User: The target is phosphoribosylpyrophosphate synthetase from Flavobacteriaceae: MDHNYAKSERKNIEKYQDKGYKSNYNVKDDSLLDVATKKKYKPEEVTVVKEYRYEGMSNPSDMSILYIIETADNNKGTALIGYGPSGDINAAEFFKAIPKENYKS

The starting nanobody, numbered sequentially, is: QVQLVETGGGLVQPGGSLRLSCTASGFTSSLFSHNWVRQAPGKGLEWLSGIDPGTGNTYYADSVKGRFTISRDNAKNTLYLQMNSLQPDDTAVYFCAKGLAAGKGFSSDPDRFQYWGQGTQVTVSS

The predicted pose of the binder on its target:
Amino acid sequence: MDHNYAKSERKNIEKYQDKGYKSNYNVKDDSLLDVATKKKYKPEEVTVVKEYRYEGMSNPSDMSILYIIETADNNKGTALIGYGPSGDINAAEFFKAIPKENYKS
Amino acid sequence: QVQLVETGGGLVQPGGSLRLSCTASGFTSSLFSHNWVRQAPGKGLEWLSGIDPGTGNTYYADSVKGRFTISRDNAKNTLYLQMNSLQPDDTAVYFCAKGLAAGKGFSSDPDRFQYWGQGTQVTVSS
């Protein structure tokens, strides 16, 4: 387990939580779900402010992306999405469906 | 996709012991905390115990400290809760849950957990 990757991931979460990005999101049924409020968002309602990519140290199926997200209702938060053979195909499709102009980095 | 399945629940007499297991499948990350939460009849969710994924440190709610022990077998992708000295007030549905660990410390708020099992019933009755 690479301690530098773990520290970087935690630092990025801390950085944005301090800036008010406190919601946690999942992808469910073609929508982005705020896990606390249960609000759902369509791809066109989602803005990706930043992406941080993390590769698994011992297994490529551990590859993931931390998305920094703002939604049309001014909600802010993060989503950690797994990719690869064990990844979430529906989540991958959701992020592909976000309009290109909504990706800010 | 993350799937969590709890097993090991059942009926036990006061003073007894049970060990709960939670087997995870699908995507995993060193950023997910590993937690046990329960819901007693007619009550809200109560966080019981968790493991911080960065440090490996374990944490317990005051209500179970000294009686319950959380542990994890990484090779089996399985989380455990050893429950000793069970009392009728421990009767509940027990859930395992995973959430993204916060940088300002370990989160014990069930509203922040992203992945949940379906739960296993524990009944403590004479």
């Amino acid at each position: 387990m690479d301690h530098n990757y773990a520290k970087s991931e935690r630092k990025n979460i801390e950085k944005y939580q301090d800036k008010g990005y406190k919601s946690n999101y999942n992808v469910k049924d073609d929508s982005l779900l705020d896990v606390a409020t249960k609000k759902k968002y369509k791809p066109e309602e989602v803005t990706v402010v930043k992406e941080y990519r993390y590769e698994g140290m011992s297994n490529p199926s551990d590859m993931s992306i931390l998305y920094i997200i703002e939604t049309a209702d001014n909600n802010k938060g993060t989503a950690l999405i797994g990719y690869g053979p064990s990844g979430d195909i529906n989540a991958a499709e959701f992020f592909k469906a976000i309009p290109k102009e909504n990706y800010k980095s | 996709q993350v799937q969590l399945v709890e097993t090991g629940g059942g009926l036990v007499q006061p003073g007894g012991s049970l060990r709960l297991s939670c087997t995870a499948s699908g995507f995993t990350s060193s950023l997910f905390s590993h937690n046990w939460v329960r819901q007693a009849p007619g009550k809200g969710l109560e966080w019981l115990s968790g493991i911080d994924p960065g440090t490996g440190n374990t944490y317990y709610a005051d209500s179970v400290k000294g009686r319950f022990t959380i542990s994890r077998d990484n090779a089996k992708n399985t989380l455990y809760l050893q429950m000793n000295s069970l009392q009728p007030d421990d009767t509940a549905v027990y859930f395992c849950a995973k959430g993204l660990a916060a940088g300002k410390g370990f989160s014990s708020d069930p509203d922040r957990f992203q992945y949940w099992g379906q739960g296993t019933q524990v009944t403590v009755s004479s």

Reply: Every structure here, like every gain or loss in binding, is computed rather than measured.

User: After the swaps F32L and Y115L, how well does the nanobody bind?

Reply: Probably less well than before. F32 in CDR1 grazes target L80, and Y115 in CDR3 grazes target N26 and L80. Neither leucine can be placed reliably, but the aromatic rings may support the loops. The starting design remains the current lead.

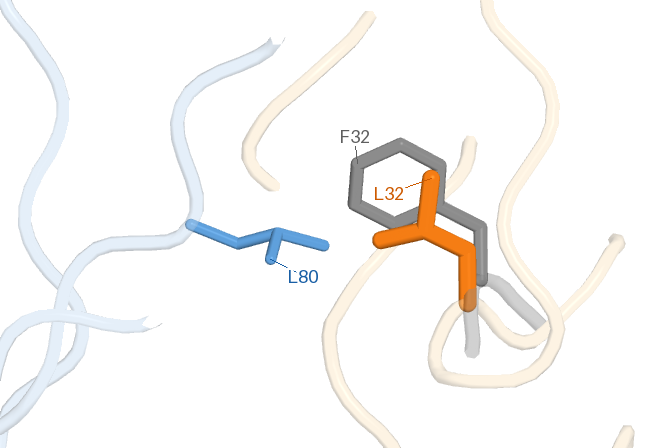
F32L beside target L80, with the old side chain gray, the new one orange and target residues blue. The close-ups each come from a single predicted structure, whose polar contacts are dashed; a bond that most other predictions lack is treated as absent in the text.

User: Does pairing Y115L with P53A improve binding?

Reply: No, a large regression is predicted. P53 in CDR2 only brushes target R10, though its rigidity may matter. The new contacts are uncertain. Y115L features in both setbacks, but never alone.

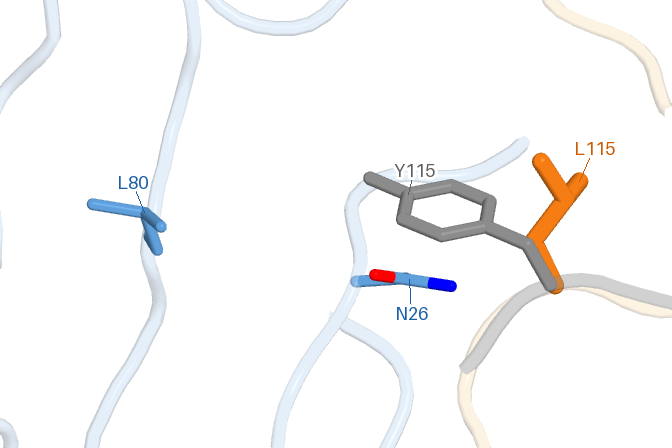
Y115L overlaid on the lead's pose, near target N26 and L80.

User: Is the R112Y, Q114N variant stronger or weaker than the current lead?

Reply: Much weaker, by prediction. In the lead, these CDR3 residues use their backbones to hydrogen-bond to target N24 and N26 respectively, and Q114 rests against target N24, N26 and V35. The variant has no dependable fit, perhaps because this stretch shifts.

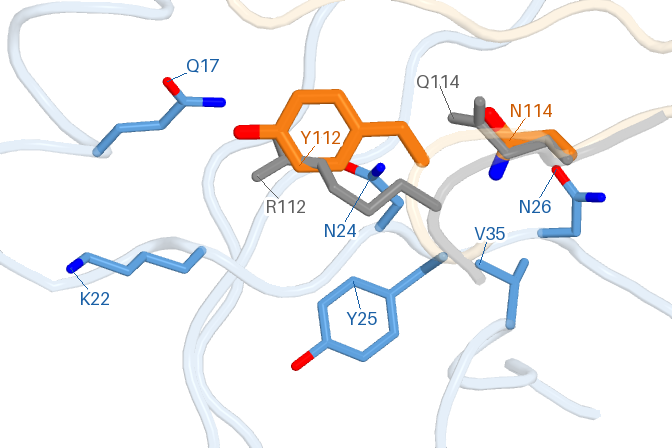
R112Y and Q114N overlaid near target K22, N24, N26 and V35.

User: How well does it bind after A102G and K104L?

Reply: Probably far less well. In CDR3, A102 skims target R10 and Q17, while K104 forms a salt bridge with target D18. Leucine cannot pair charges, and glycine may loosen the loop.

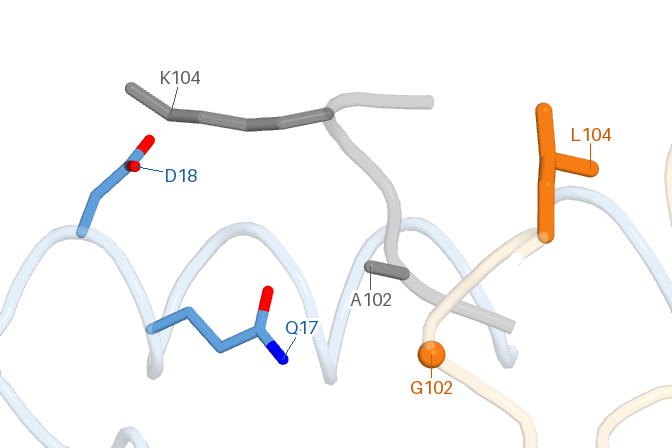
A102G and K104L beside target Q17 and D18.

User: Is P53T with K104G an improvement?

Reply: No, binding is expected to fall. This step removes both the rigid proline near target R10 and the charge facing target D18. Either could contribute, and the new arrangement is unclear.

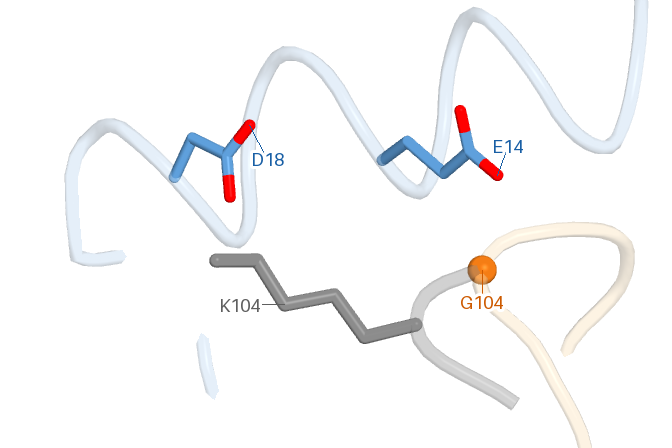
K104G overlaid near target E14 and D18.

User: Do L31V and D111Y make a stronger binder or a weaker one?

Reply: A far weaker one, as modelled. L31 in CDR1 nestles against target E9, R10, I13 and L80, which the shorter valine may struggle to reach. D111 in CDR3 just meets target V35 and A36, where tyrosine's bulk could also interfere.

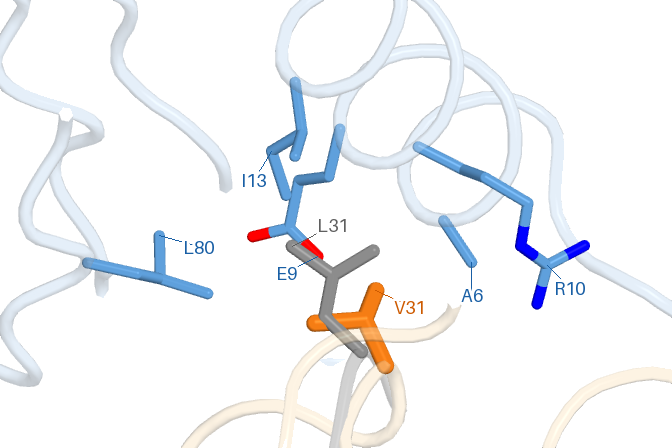
L31V among target A6, E9, R10, I13 and L80.

User: After S29I and Y115S, how does binding fare?

Reply: Probably much worse. S29 in CDR1 and Y115 both lightly touch target L80, with Y115 also near target N26. Such faint contacts do not explain so large a drop.

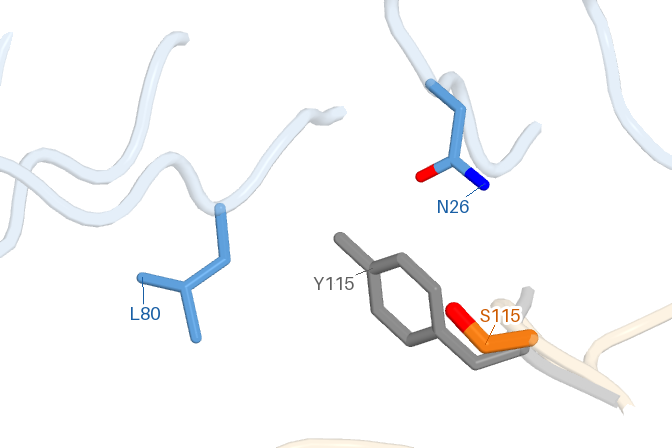
Y115S overlaid near target N26 and L80.

User: Does F27M with F113W improve binding?

Reply: No, the predicted loss is large. F27 in CDR1 lies against target S64, L80, I81 and G82, a surface that may prefer a flat ring to flexible methionine. F113 in CDR3 only grazes target V35, and tryptophan may be hard to accommodate.

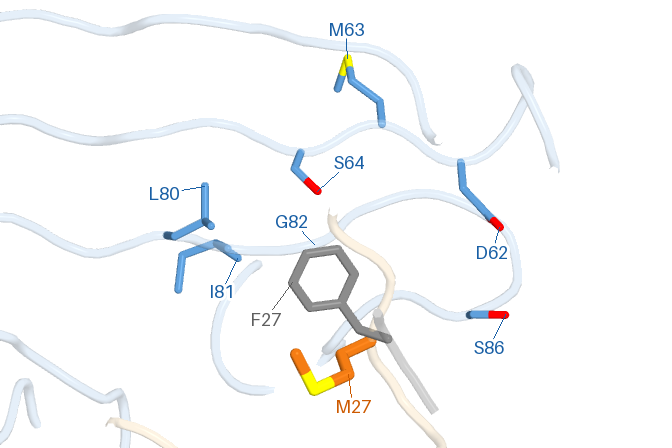
F27M beside target S64, L80, I81 and G82.

User: Is A102L with Q114Y stronger or weaker?

Reply: Much weaker in the prediction. Both swaps add bulk, one near target R10 and Q17, the other against target N24, N26 and V35. Crowding is plausible, though no trustworthy structure shows it.

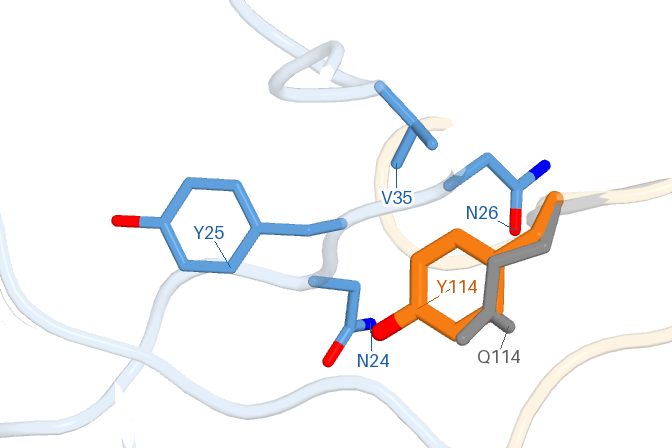
Q114Y overlaid near target N24, Y25, N26 and V35.

User: How well does it bind with A102K and F113S?

Reply: Probably less well. Lysine brings positive charge near target R10, and serine removes a ring near target V35. Repulsion or a less supported CDR3 could be responsible.

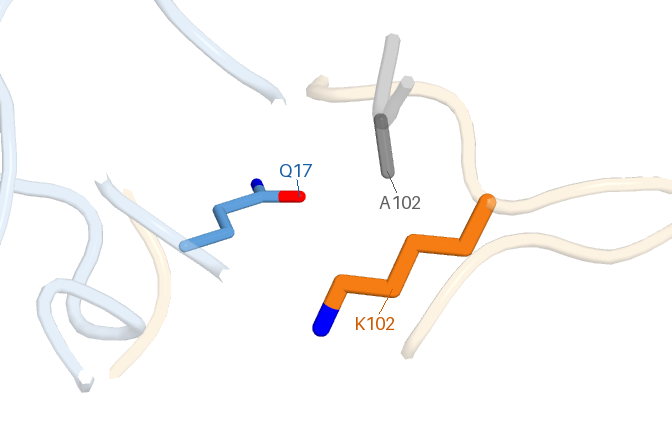
A102K overlaid near target Q17.

User: Are G26P and S29M an improvement?

Reply: No, a steep decline is predicted. The original CDR1 residues make only glancing contact with target S86 and L80 respectively. Proline might forbid a backbone shape that glycine allows.

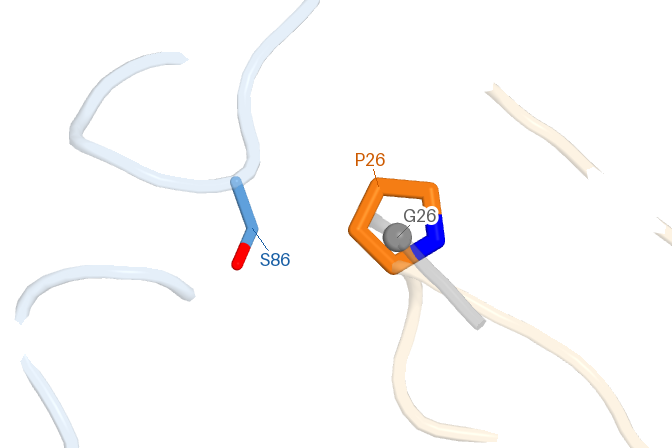
G26P overlaid near target S86.

User: Which describes G103L with K104L, stronger or weaker?

Reply: Weaker, as computed. G103 in CDR3 skirts target R10, E14 and Q17, where a side chain may not fit. Replacing K104 again removes the charge that pairs with target D18.

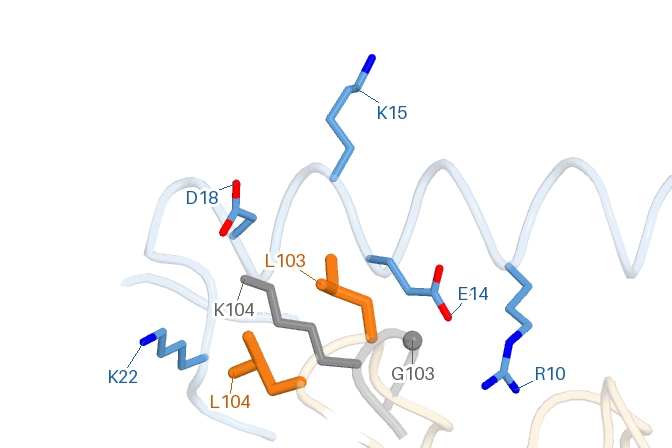
G103L and K104L beside target R10, E14 and D18.

User: After S30P and A101S, how well does it bind?

Reply: Probably far less well. S30 in CDR1 brushes target E9, and A101 in CDR3 brushes target R10. These contacts explain little, though proline could distort the loop next to the binder's L31.

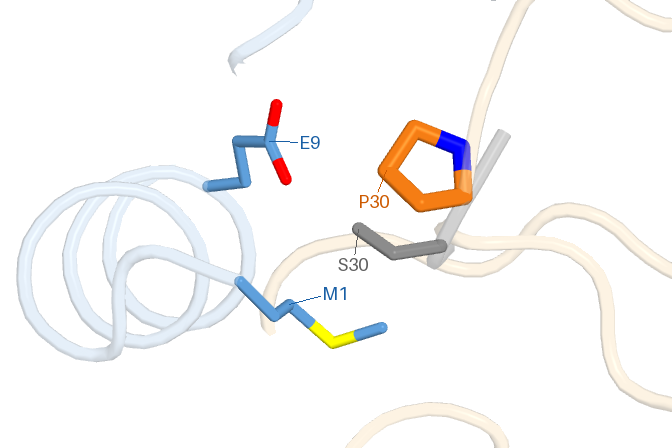
S30P overlaid near target M1 and E9.

User: Does T28H with R112I improve on the current lead?

Reply: No, it is a predicted regression. T28 in CDR1 scarcely reaches target D62. Isoleucine could in principle keep R112's backbone bond to target N24, but its branching may alter the loop.

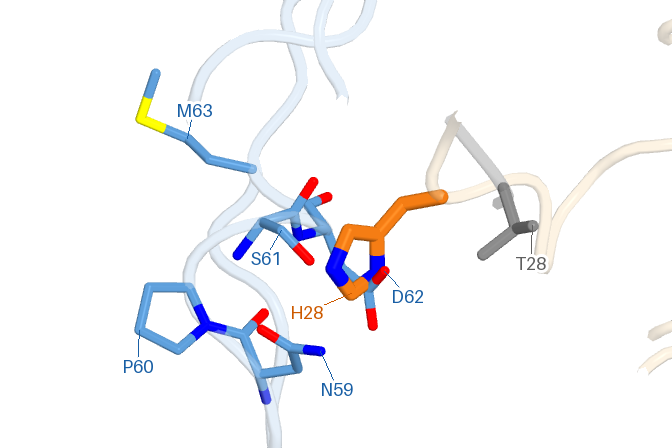
T28H overlaid near target N59 through M63.

User: Is the A101L, S107T variant stronger or weaker?

Reply: Stronger, by prediction, and it becomes the current lead. Where alanine hardly reached target R10, L101 settles against it, plausibly along the arginine's hydrocarbon stem. The binder's K104 also gains contact with target E14. CDR3 position 107 has no lasting target contact before or after, so leucine is the likelier contributor, though neither swap is tested alone.

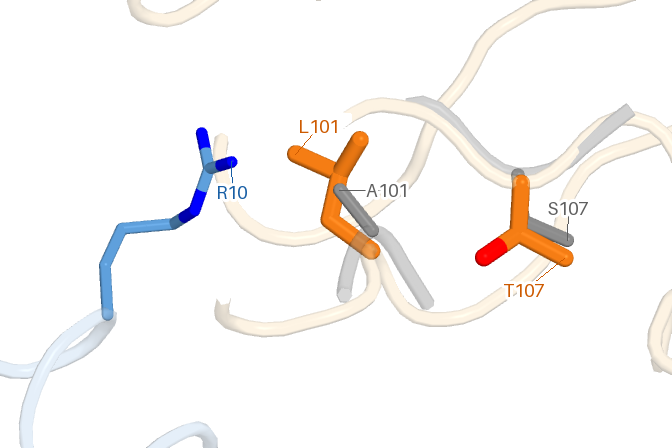
A101L and S107T, with target R10.

User: With S30F and Q114N added to that lead, how well does it bind?

Reply: Probably far better, and both swaps carry forward. S30 has no stable contact in that lead, whereas F30 lies against target Y5, ring meeting ring. Q114 there only leans on target N24 and V35. The shorter N114 hydrogen-bonds to target N24 and N26, and also engages N26 through packing and a backbone bond. The earlier loss with Q114N may therefore reflect its partner R112Y or the different background.

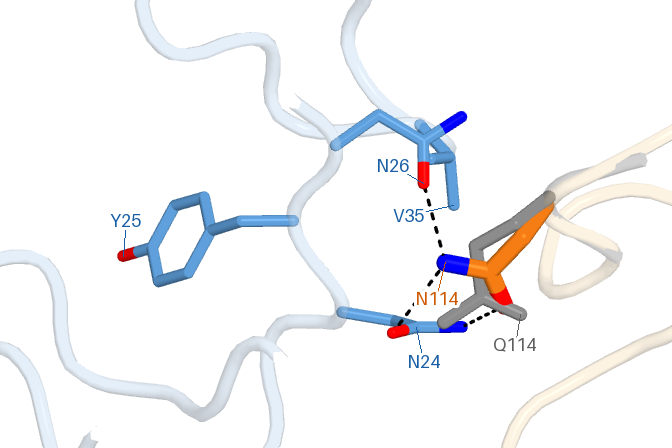
Q114N beside target N24, Y25, N26 and V35.

User: Do L31Y and R112Y improve binding?

Reply: No, a large regression is predicted, so the current lead stays. L31 is now surrounded by target A6, E9, R10, I13, Y54 and L80, possibly too snugly for tyrosine. R112 hydrogen-bonds to the backbone of target K22 as well as to N24, a reach tyrosine may not reproduce. The variant's own contacts are uncertain.

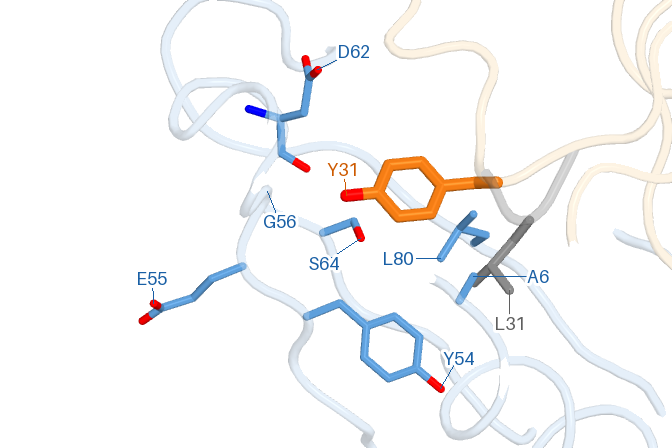
L31Y overlaid near target A6, Y54 and L80.

User: Which design is best overall, and what does this target want?

Reply: The best carries S30F, A101L, S107T and Q114N, and is predicted to bind far better than the start, with a confidently modelled interface: QVQLVETGGGLVQPGGSLRLSCTASGFTSFLFSHNWVRQAPGKGLEWLSGIDPGTGNTYYADSVKGRFTISRDNAKNTLYLQMNSLQPDDTAVYFCAKGLLAGKGFTSDPDRFNYWGQGTQVTVSS

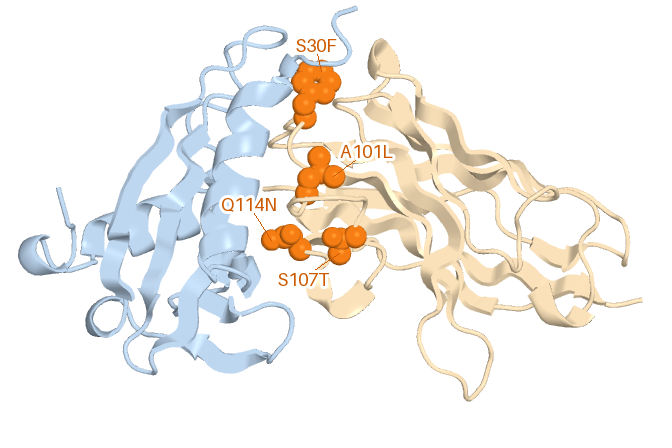
The final complex, with the target pale blue, the binder pale orange and the changed side chains as orange spheres.

The predictions favor a hydrophobic cluster around target L80, made of aromatic F27 and F32 with leucines at 31 and 100, both of which also meet target I13. They favor an aromatic ring at 30 against target Y5, and leucine at 101 against target R10, whose charge pairs with the binder's D52.

Polar contacts complete the site: a short amide at 114 for target N24 and N26, arginine at 112 for target K22 and N24, and backbone bonds from G54, T55 and G103 to target N4, H3 and Q17 respectively. Every variant replacing K104 fares worse, although its salt bridge is absent from the final interface.

The predictions disfavor resizing L31, prolines at 26 or 30, tyrosine at 112 or 114, and losing the rings at 27 or 115. Since all swaps come in pairs, these cautions rest on combinations rather than isolated effects.